Interviewer: The target is the polyketide-8 synthase acyl carrier protein from Pseudonocardiaceae.

Target sequence: MNALVAERSDEIKQLVCRVLEVDAEQVSETDLFIDDLEADSMKMIELLAHLEIEFDVEIDEDELARLVNLRGVYEVLSAALDA

Starting nanobody, numbered sequentially along the chain: QVQLVESGGGLVQPGGSLRLSCAASGFPFKYYVMNWYRQVPGQGLEWVTSIARRGRADYADSVKGRFTVSRDNPKSTVSLQMNSLKPEDTGVYYCMAQPLFDPGLRHWGQGTQVTVSS

In silico complex, binder last:
């Protein structure tokens, strides 16, 4: 995991949960955004936009399939920041 | 409300060119995959090309090298440059938009007629 992502992991979790309108206390790293947390496509687009703005990155099209849970967010951000 | 409006169709001779345009509104365009489909007489609906939000494009084998898709995210438009047109390219061309993360949700335009005939 990229060092910045690891350092800001709680902040990232709070951002994700705020966008998805879910309780951070009840979200695991493996809960699926769409199937488990009932995110719709507009919320997922909002999440993508917030991540790109907050971290000043462009997430590659090939990485979007991994943006399915909090663990995937950490991995995708790490890959974008390490590039 | 979601709208997709195609334009630029017409009658052209074999070997000619046309440029189609699709104007989009009512959704966050840069976060949608944009597609062109065509309804060819006597055949079903056929996928022609897709273009991802950052411009990576894929093409059906039947149009590779002849058709070029592009998008202008600030203007919410997608274009299809069609060169070396053949009679078998005749059909109604539809713009279709799919959001990231929900490929089953599809928004369709009303289509524009392309006729390739001598």
């Amino acid at each position: 995991m990229n060092a910045l992502v690891a350092e800001r992991s709680d902040e990232i979790k709070q951002l994700v949960c705020r966008v998805l309108e879910v309780d951070a206390e009840q979200v695991s790293e493996t809960d699926l955004f769409i199937d488990d947390l009932e995110a719709d496509s507009m919320k997922m687009i909002e999440l993508l936009a917030h991540l790109e703005i907050e971290f000043d990155v462009e997430i590659d099209e090939d990485e979007l399939a991994r943006l399915v849970n909090l663990r995937g967010v950490y991995e995708v951000l790490s890959a974008a920041l390490d590039a | 409300q979601v709208q997709l409006v195609e334009s630029g169709g017409g009658l052209v001779q074999p070997g000619g060119s046309l440029r189609l345009s699709c104007a989009a509104s009512g959704f966050p365009f840069k976060y949608y995959v944009m597609n062109w489909y065509r309804q060819v007489p006597g055949q079903g609906l056929e996928w022609v090309t897709s273009i991802a939000r950052r411009g990576r494009a894929d093409y059906a084998d039947s149009v590779k090298g002849r058709f070029t898709v592009s998008r202008d995210n600030p203007k919410s438009t997608v274009s299809l440059q069609m060169n070396s047109l053949k009679p078998e390219d005749t059909g109604v061309y539809y713009c279709m938009a799919q959001p990231l993360f929900d490929p089953g949700l599809r928004h369709w335009g009303q289509g524009t007629q392309v006729t390739v005939s001598s």

Designer: All the structures and binding outcomes here are computed, and none is measured.

Interviewer: The first trial is P28V/A52P/P99Y. The binder's Pro28 in CDR1, Ala52 in CDR2 and Pro99 in CDR3 rest against the target's Met42, Glu61 and Ser41, respectively. Is it an upgrade?

Designer: No, a large predicted downgrade, with no reliable binding pose. Moving prolines could reshape the loops, and tyrosine may be too bulky at 99, but the effects can't be separated.

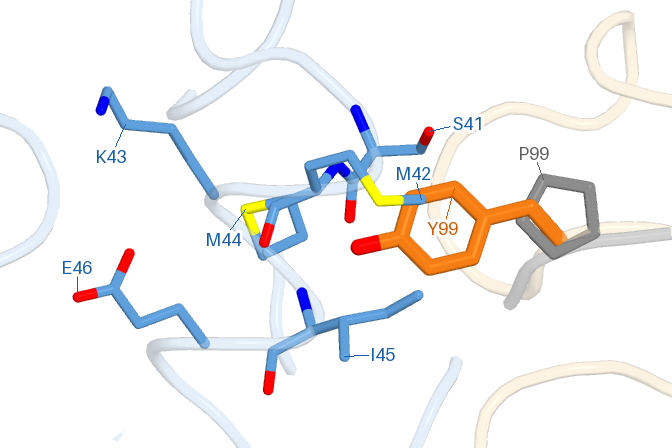
P99Y overlaid on the earlier pose near target Ser41 and Met42, with the old side chain gray, the new one orange and target residues blue. Here and below, any dashes link polar atoms that lie close in one sampled model; the text follows the consensus of the predictions, so the two can differ.

Interviewer: Tyr31 in CDR1 lies against the target's Ile45, Leu48 and Ala49. Should Y31I go into the affinity-maturation round?

Designer: No, it seems to undermine predicted binding badly, and the model can't place the nanobody with confidence. Isoleucine is hydrophobic, but probably can't cover that helical patch as a broad ring does.

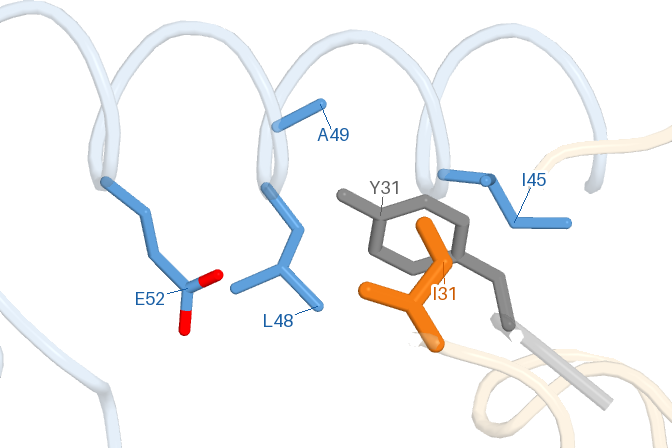
Y31I beside target Ile45, Leu48 and Ala49.

Interviewer: Tyr32 touches target Met42, Arg56 forms a salt bridge with target Asp62, and Leu100 meets target Leu64. Can you tell me whether Y32F/R56F/L100F improves or worsens binding?

Designer: It worsens predicted binding and leaves the pose uncertain. The phenylalanines remove a hydroxyl and a charge and add bulk at 100, any of which could matter.

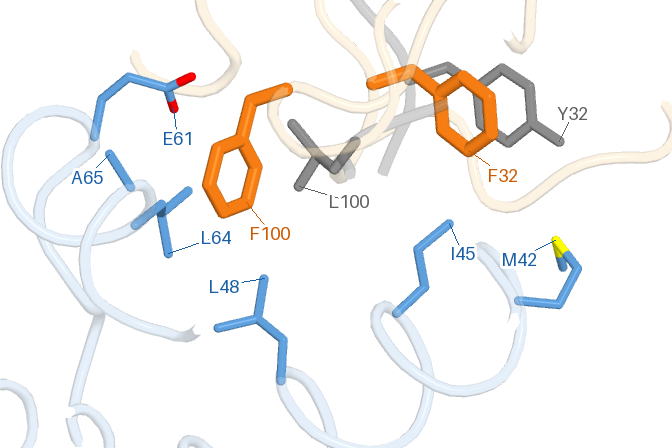
L100F and Y32F with target Met42, Glu61 and Leu64.

Interviewer: Next is Y31H/R54N/F101Y. Tyr31 covers the hydrophobic patch, Arg54 pairs with target Glu58, and Phe101 in CDR3 nestles among target Met44, Ile45, Leu48 and Leu67. An upgrade?

Designer: No, the model sees a steep downgrade and finds no convincing pose. Both aromatic positions become more polar against a greasy surface, which may be costly, though Arg54's charge disappears too.

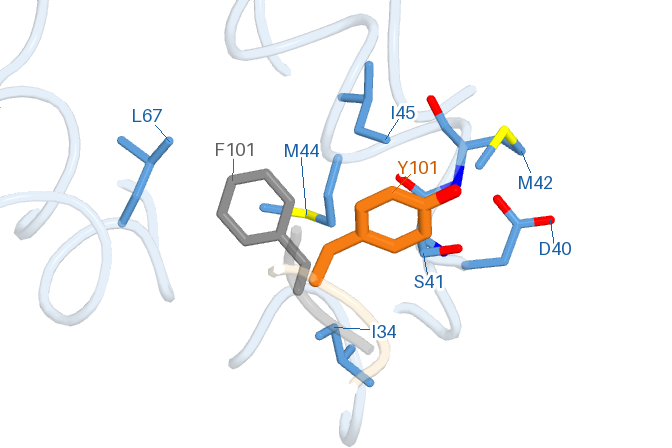
F101Y overlaid on the earlier pose near target Met44, Ile45 and Leu67.

Interviewer: Should Y32W/A52R/F101M go into affinity maturation? It replaces Tyr32 by target Met42, Ala52 by target Glu61, and Phe101 in its hydrophobic niche.

Designer: No, predicted binding suffers greatly, and no dependable pose emerges. Arginine may not fit where alanine sits, or flexible methionine may fill the niche poorly. Tryptophan's bulk is another candidate.

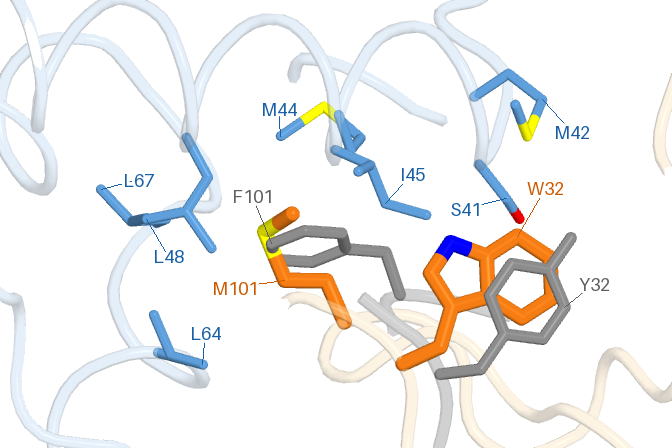
F101M and Y32W with target Met42, Met44, Ile45 and Leu48.

Interviewer: Does P28L, replacing the proline against target Met42, improve or worsen binding?

Designer: Neither; it looks neutral in the prediction. Leu28 touches target Ile45 instead. The binder's Lys30 and Tyr31 pick up target Glu52, and Asp102 meets target Ser41, while Ala52 and Arg53 lose packing against target Glu61. The gains and losses may cancel, and the starting design remains the running best.

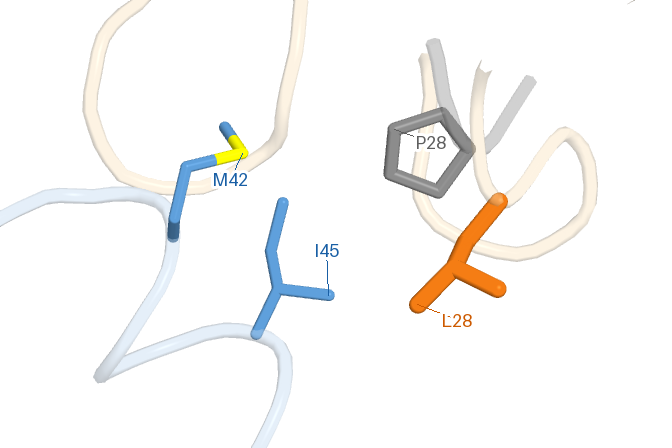
P28L near target Met42 and Ile45.

Interviewer: Now Y32N/V33T/R54Y. Tyr32 touches target Met42, Val33 has no consistent contact, and Arg54 has its salt bridge to target Glu58 and a backbone hydrogen bond to target Glu61. Is that an upgrade?

Designer: Yes, a predicted upgrade, and it becomes the running best. Asn32 has no lasting contact, but Thr33 hydrogen-bonds to target Glu61. Tyr54 hydrogen-bonds to target Glu52 and lies against it and Glu58. The binder's Arg53 also reaches target Leu48, and Asp102 hydrogen-bonds to target Ser41. The new hydroxyls plausibly suit these acidic partners, though this trial can't credit any one substitution.

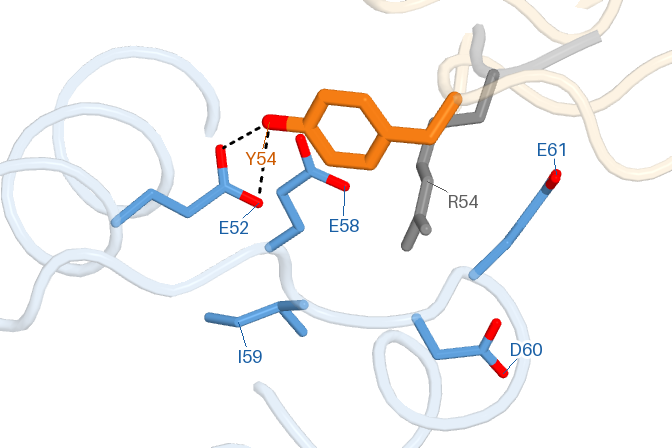
R54Y among target Glu52, Glu58, Ile59 and Asp60.

Interviewer: Lys30 in CDR1 makes no regular contact with the target. Should K30L go into the maturation round?

Designer: Yes, it seems to boost predicted binding, so it joins Y32N/V33T/R54Y in the running best. Leu30 makes no regular contact either. Thr33 gains packing against target Glu61, and Tyr54 against target Ile59, while Arg56 loses its salt bridge to target Asp62. The effect may be indirect, through loop shape, but the contacts don't settle it.

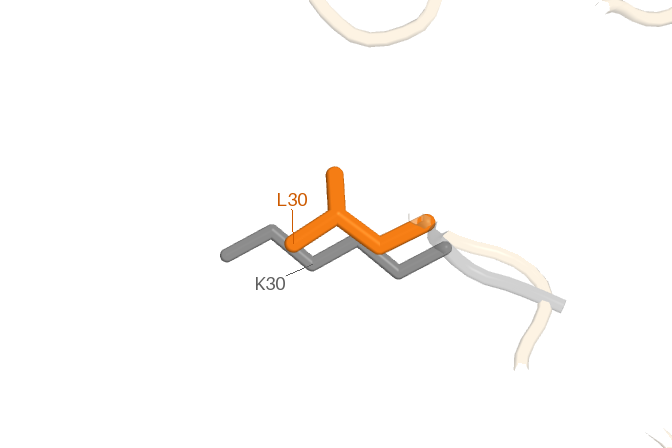
K30L, with no target residue near enough to be drawn.

Interviewer: Tyr31 now rests on target Ile45 and Leu48, Ala52 on target Glu61, and Tyr54 on target Glu52 and the loop from Glu58 to Asp60. Does Y31P/A52G/Y54T improve or worsen binding?

Designer: It worsens it sharply in the model, with no trustworthy pose. Each side chain shrinks, probably removing useful surface, and proline and glycine could also disturb the backbone.

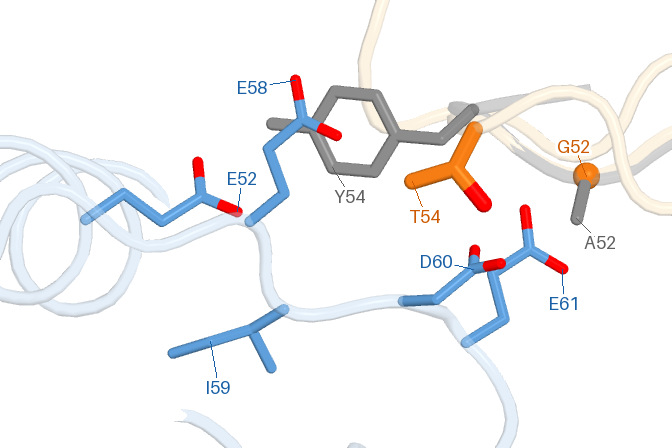
Y54T and A52G overlaid on the earlier pose near target Glu52, Glu58 and Glu61.

Interviewer: Ile51 only grazes target Glu61, Tyr54 spans target Glu52 and the neighboring loop, and Asp102 hydrogen-bonds to target Ser41. Is I51L/Y54K/D102S an upgrade?

Designer: No, a major predicted downgrade. Leu51 has no stable contact, and Ser102 just brushes target Ser41. Lys54 forms a salt bridge with target Glu52 and touches Glu58, but misses Ile59 and Asp60. The binder's Arg56 regains target Asp62, while Thr33 and Arg53 lose packing on target Glu61. I suspect the salt bridges can't make up for the lost fit.

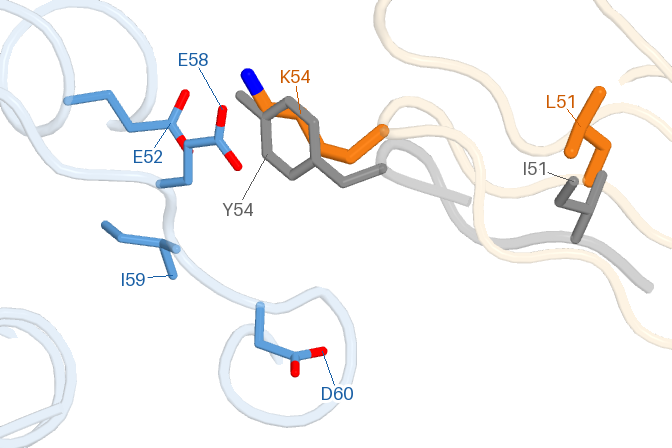
Y54K and I51L with target Glu52, Glu58, Ile59 and Asp60.

Interviewer: What about Y31N/R56T/L100G for affinity maturation? Tyr31 covers target Ile45 and Leu48, Arg56 skims target Asp60 and Asp62, and Leu100 sits against target Glu61 and Leu64.

Designer: No, it seems to weaken predicted binding severely, and the pose is unresolved. Stripping nonpolar surface from 31 and 100 is a likelier cause than losing Arg56's faint contacts, though they change together.

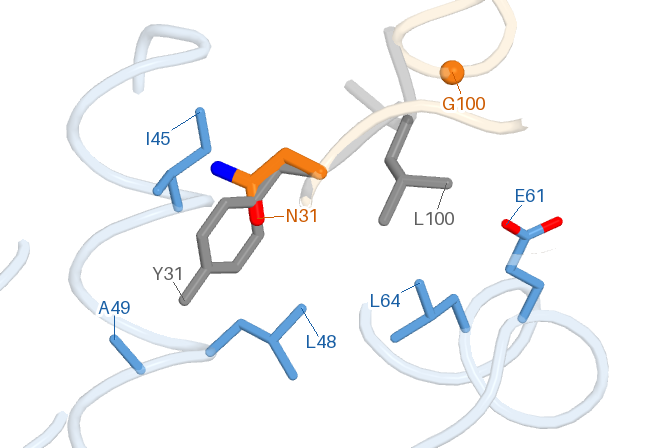
L100G and Y31N overlaid on the earlier pose near target Ile45, Leu48 and Leu64.

Interviewer: Arg53 in CDR2 forms a salt bridge with target Glu52, hydrogen-bonds to the target's Ile59 backbone, and packs against Leu48 and Glu61. Its own backbone also hydrogen-bonds to that glutamate. Can you tell me whether R53D improves or worsens binding?

Designer: It makes predicted binding far worse, with no credible pose. Aspartate is probably too short to bridge those residues, and it brings a negative charge to an already acidic surface.

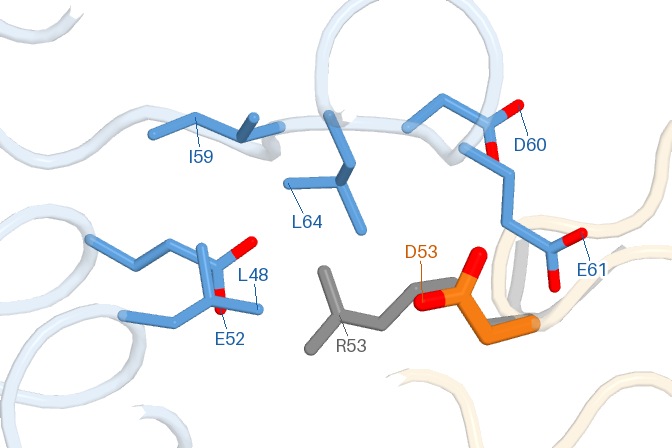
R53D near target Leu48, Glu52, Ile59 and Glu61.

Interviewer: Y54R restores the original arginine in place of the tyrosine that hydrogen-bonds to target Glu52 and covers Glu58 through Asp60. Is it an upgrade?

Designer: No, a large downgrade in the prediction. Like lysine, Arg54 pairs with target Glu52 and touches Glu58 but gives up Ile59 and Asp60. The binder's Pro28 gains target Ile45, while Thr33 and Arg53 again lose packing on target Glu61. This isolates position 54 and suggests that, in this design, the ring's coverage is worth more than a complementary charge.

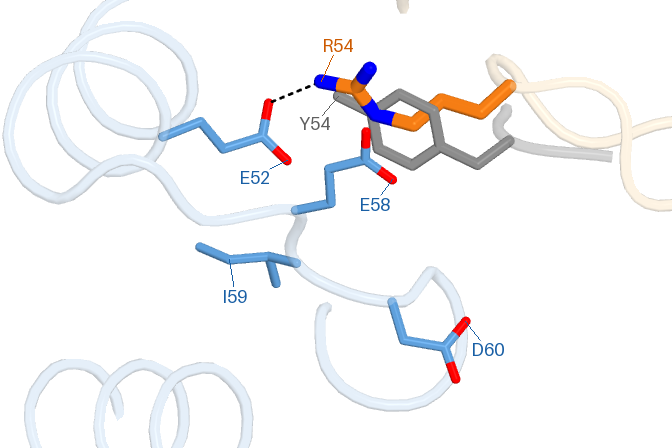
Y54R beside target Glu52, Glu58, Ile59 and Asp60.

Interviewer: Leu100 in CDR3 leans on target Glu61 and Leu64. Should L100R go into the maturation round?

Designer: No, it seems to undercut predicted binding heavily. Arg100 forms a salt bridge with target Glu61, stays against Leu64 and hydrogen-bonds to its backbone, and Arg56 recovers target Asp62. But Thr33 loses its hold on target Glu61, and Arg53 loses its backbone hydrogen bond there. The new arginine may be competing for a glutamate that is already well partnered.

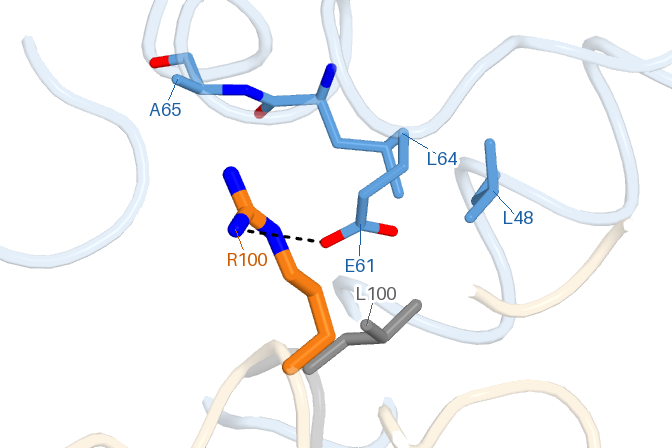
L100R near target Leu48, Glu61 and Leu64.

Interviewer: Asp102, also in CDR3, hydrogen-bonds to target Ser41. Does D102R improve or worsen binding?

Designer: It plainly worsens predicted binding. Arg102 still touches target Ser41, but the hydrogen bond is gone. A short hydrogen-bond acceptor probably suits that serine better than a long, positive donor.

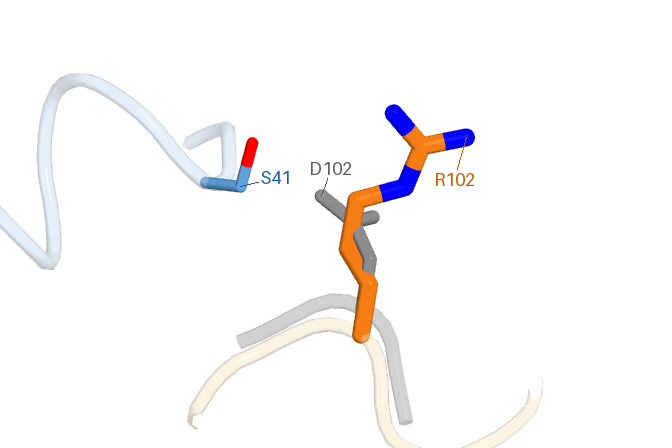
D102R beside target Ser41.

Interviewer: Is Y31L an upgrade on the tyrosine lying over target Ile45 and Leu48?

Designer: No, it is a severe predicted downgrade, and the model settles on no clear pose. As with isoleucine, hydrophobicity alone seems insufficient, which points to tyrosine's size, flat shape or hydroxyl.

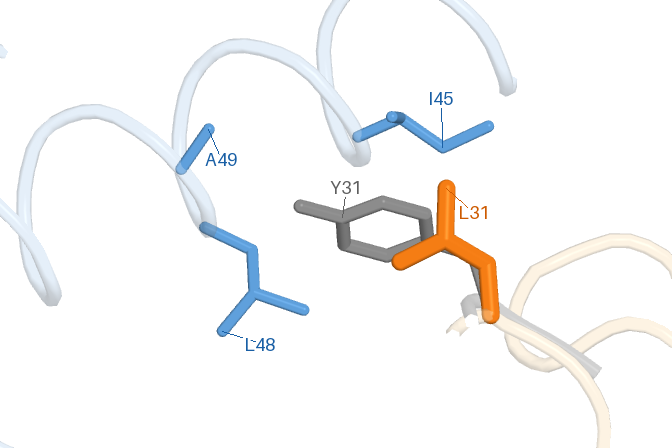
Y31L near target Ile45, Leu48 and Ala49.

Interviewer: Thr33 hydrogen-bonds to target Glu61, Tyr54 covers target Glu52 and the adjacent loop, and Phe101 contacts target Ser41, Met44, Ile45 and Leu48. Should T33Y/Y54K/F101I go into affinity maturation?

Designer: No, expected binding drops a long way, and the pose is in doubt. Tyrosine may crowd position 33, while 54 and 101 both lose their rings. The blame can't be divided.

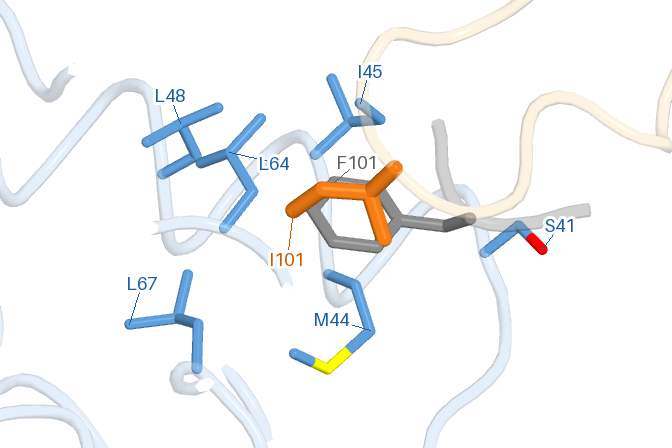
F101I among target Ser41, Met44, Ile45 and Leu48.

Interviewer: Which design is best overall?

Designer: The one carrying K30L/Y32N/V33T/R54Y. It is predicted to bind far better than the start, with moderate confidence in the modelled interface.

Final sequence: QVQLVESGGGLVQPGGSLRLSCAASGFPFLYNTMNWYRQVPGQGLEWVTSIARYGRADYADSVKGRFTVSRDNPKSTVSLQMNSLKPEDTGVYYCMAQPLFDPGLRHWGQGTQVTVSS

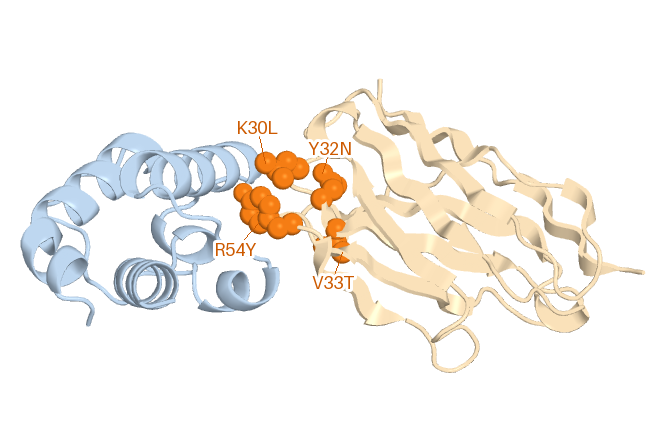
The whole final complex, with the target pale blue, the binder pale orange and side chains that differ from the start as orange spheres.

Interviewer: What does this target want from a binder?

Designer: The predictions favor aromatic rings on its hydrophobic helix, with Tyr31 over target Ile45 and Leu48, and Phe101 against those and Met44. The evidence is firmer at 31, since Phe101 changes only in combinations. Leucine at 100 suits the neighboring target Leu64.

On the acidic side, they favor arginine at 53, reaching target Glu52 and the Ile59 backbone, and tyrosine at 54, spanning target Glu52 and Glu58 through Asp60. Thr33 and a small Ala52 appear to suit target Glu61, and Asp102 supplies a hydrogen bond to target Ser41. Away from direct contact, leucine is preferred to lysine at 30.

They argue against aliphatic replacements at 31, a negative charge at 53, and arginine at 54, 100 or 102. Although the target is acidic, the predictions favor keeping close packing and existing hydrogen bonds over adding positive charge.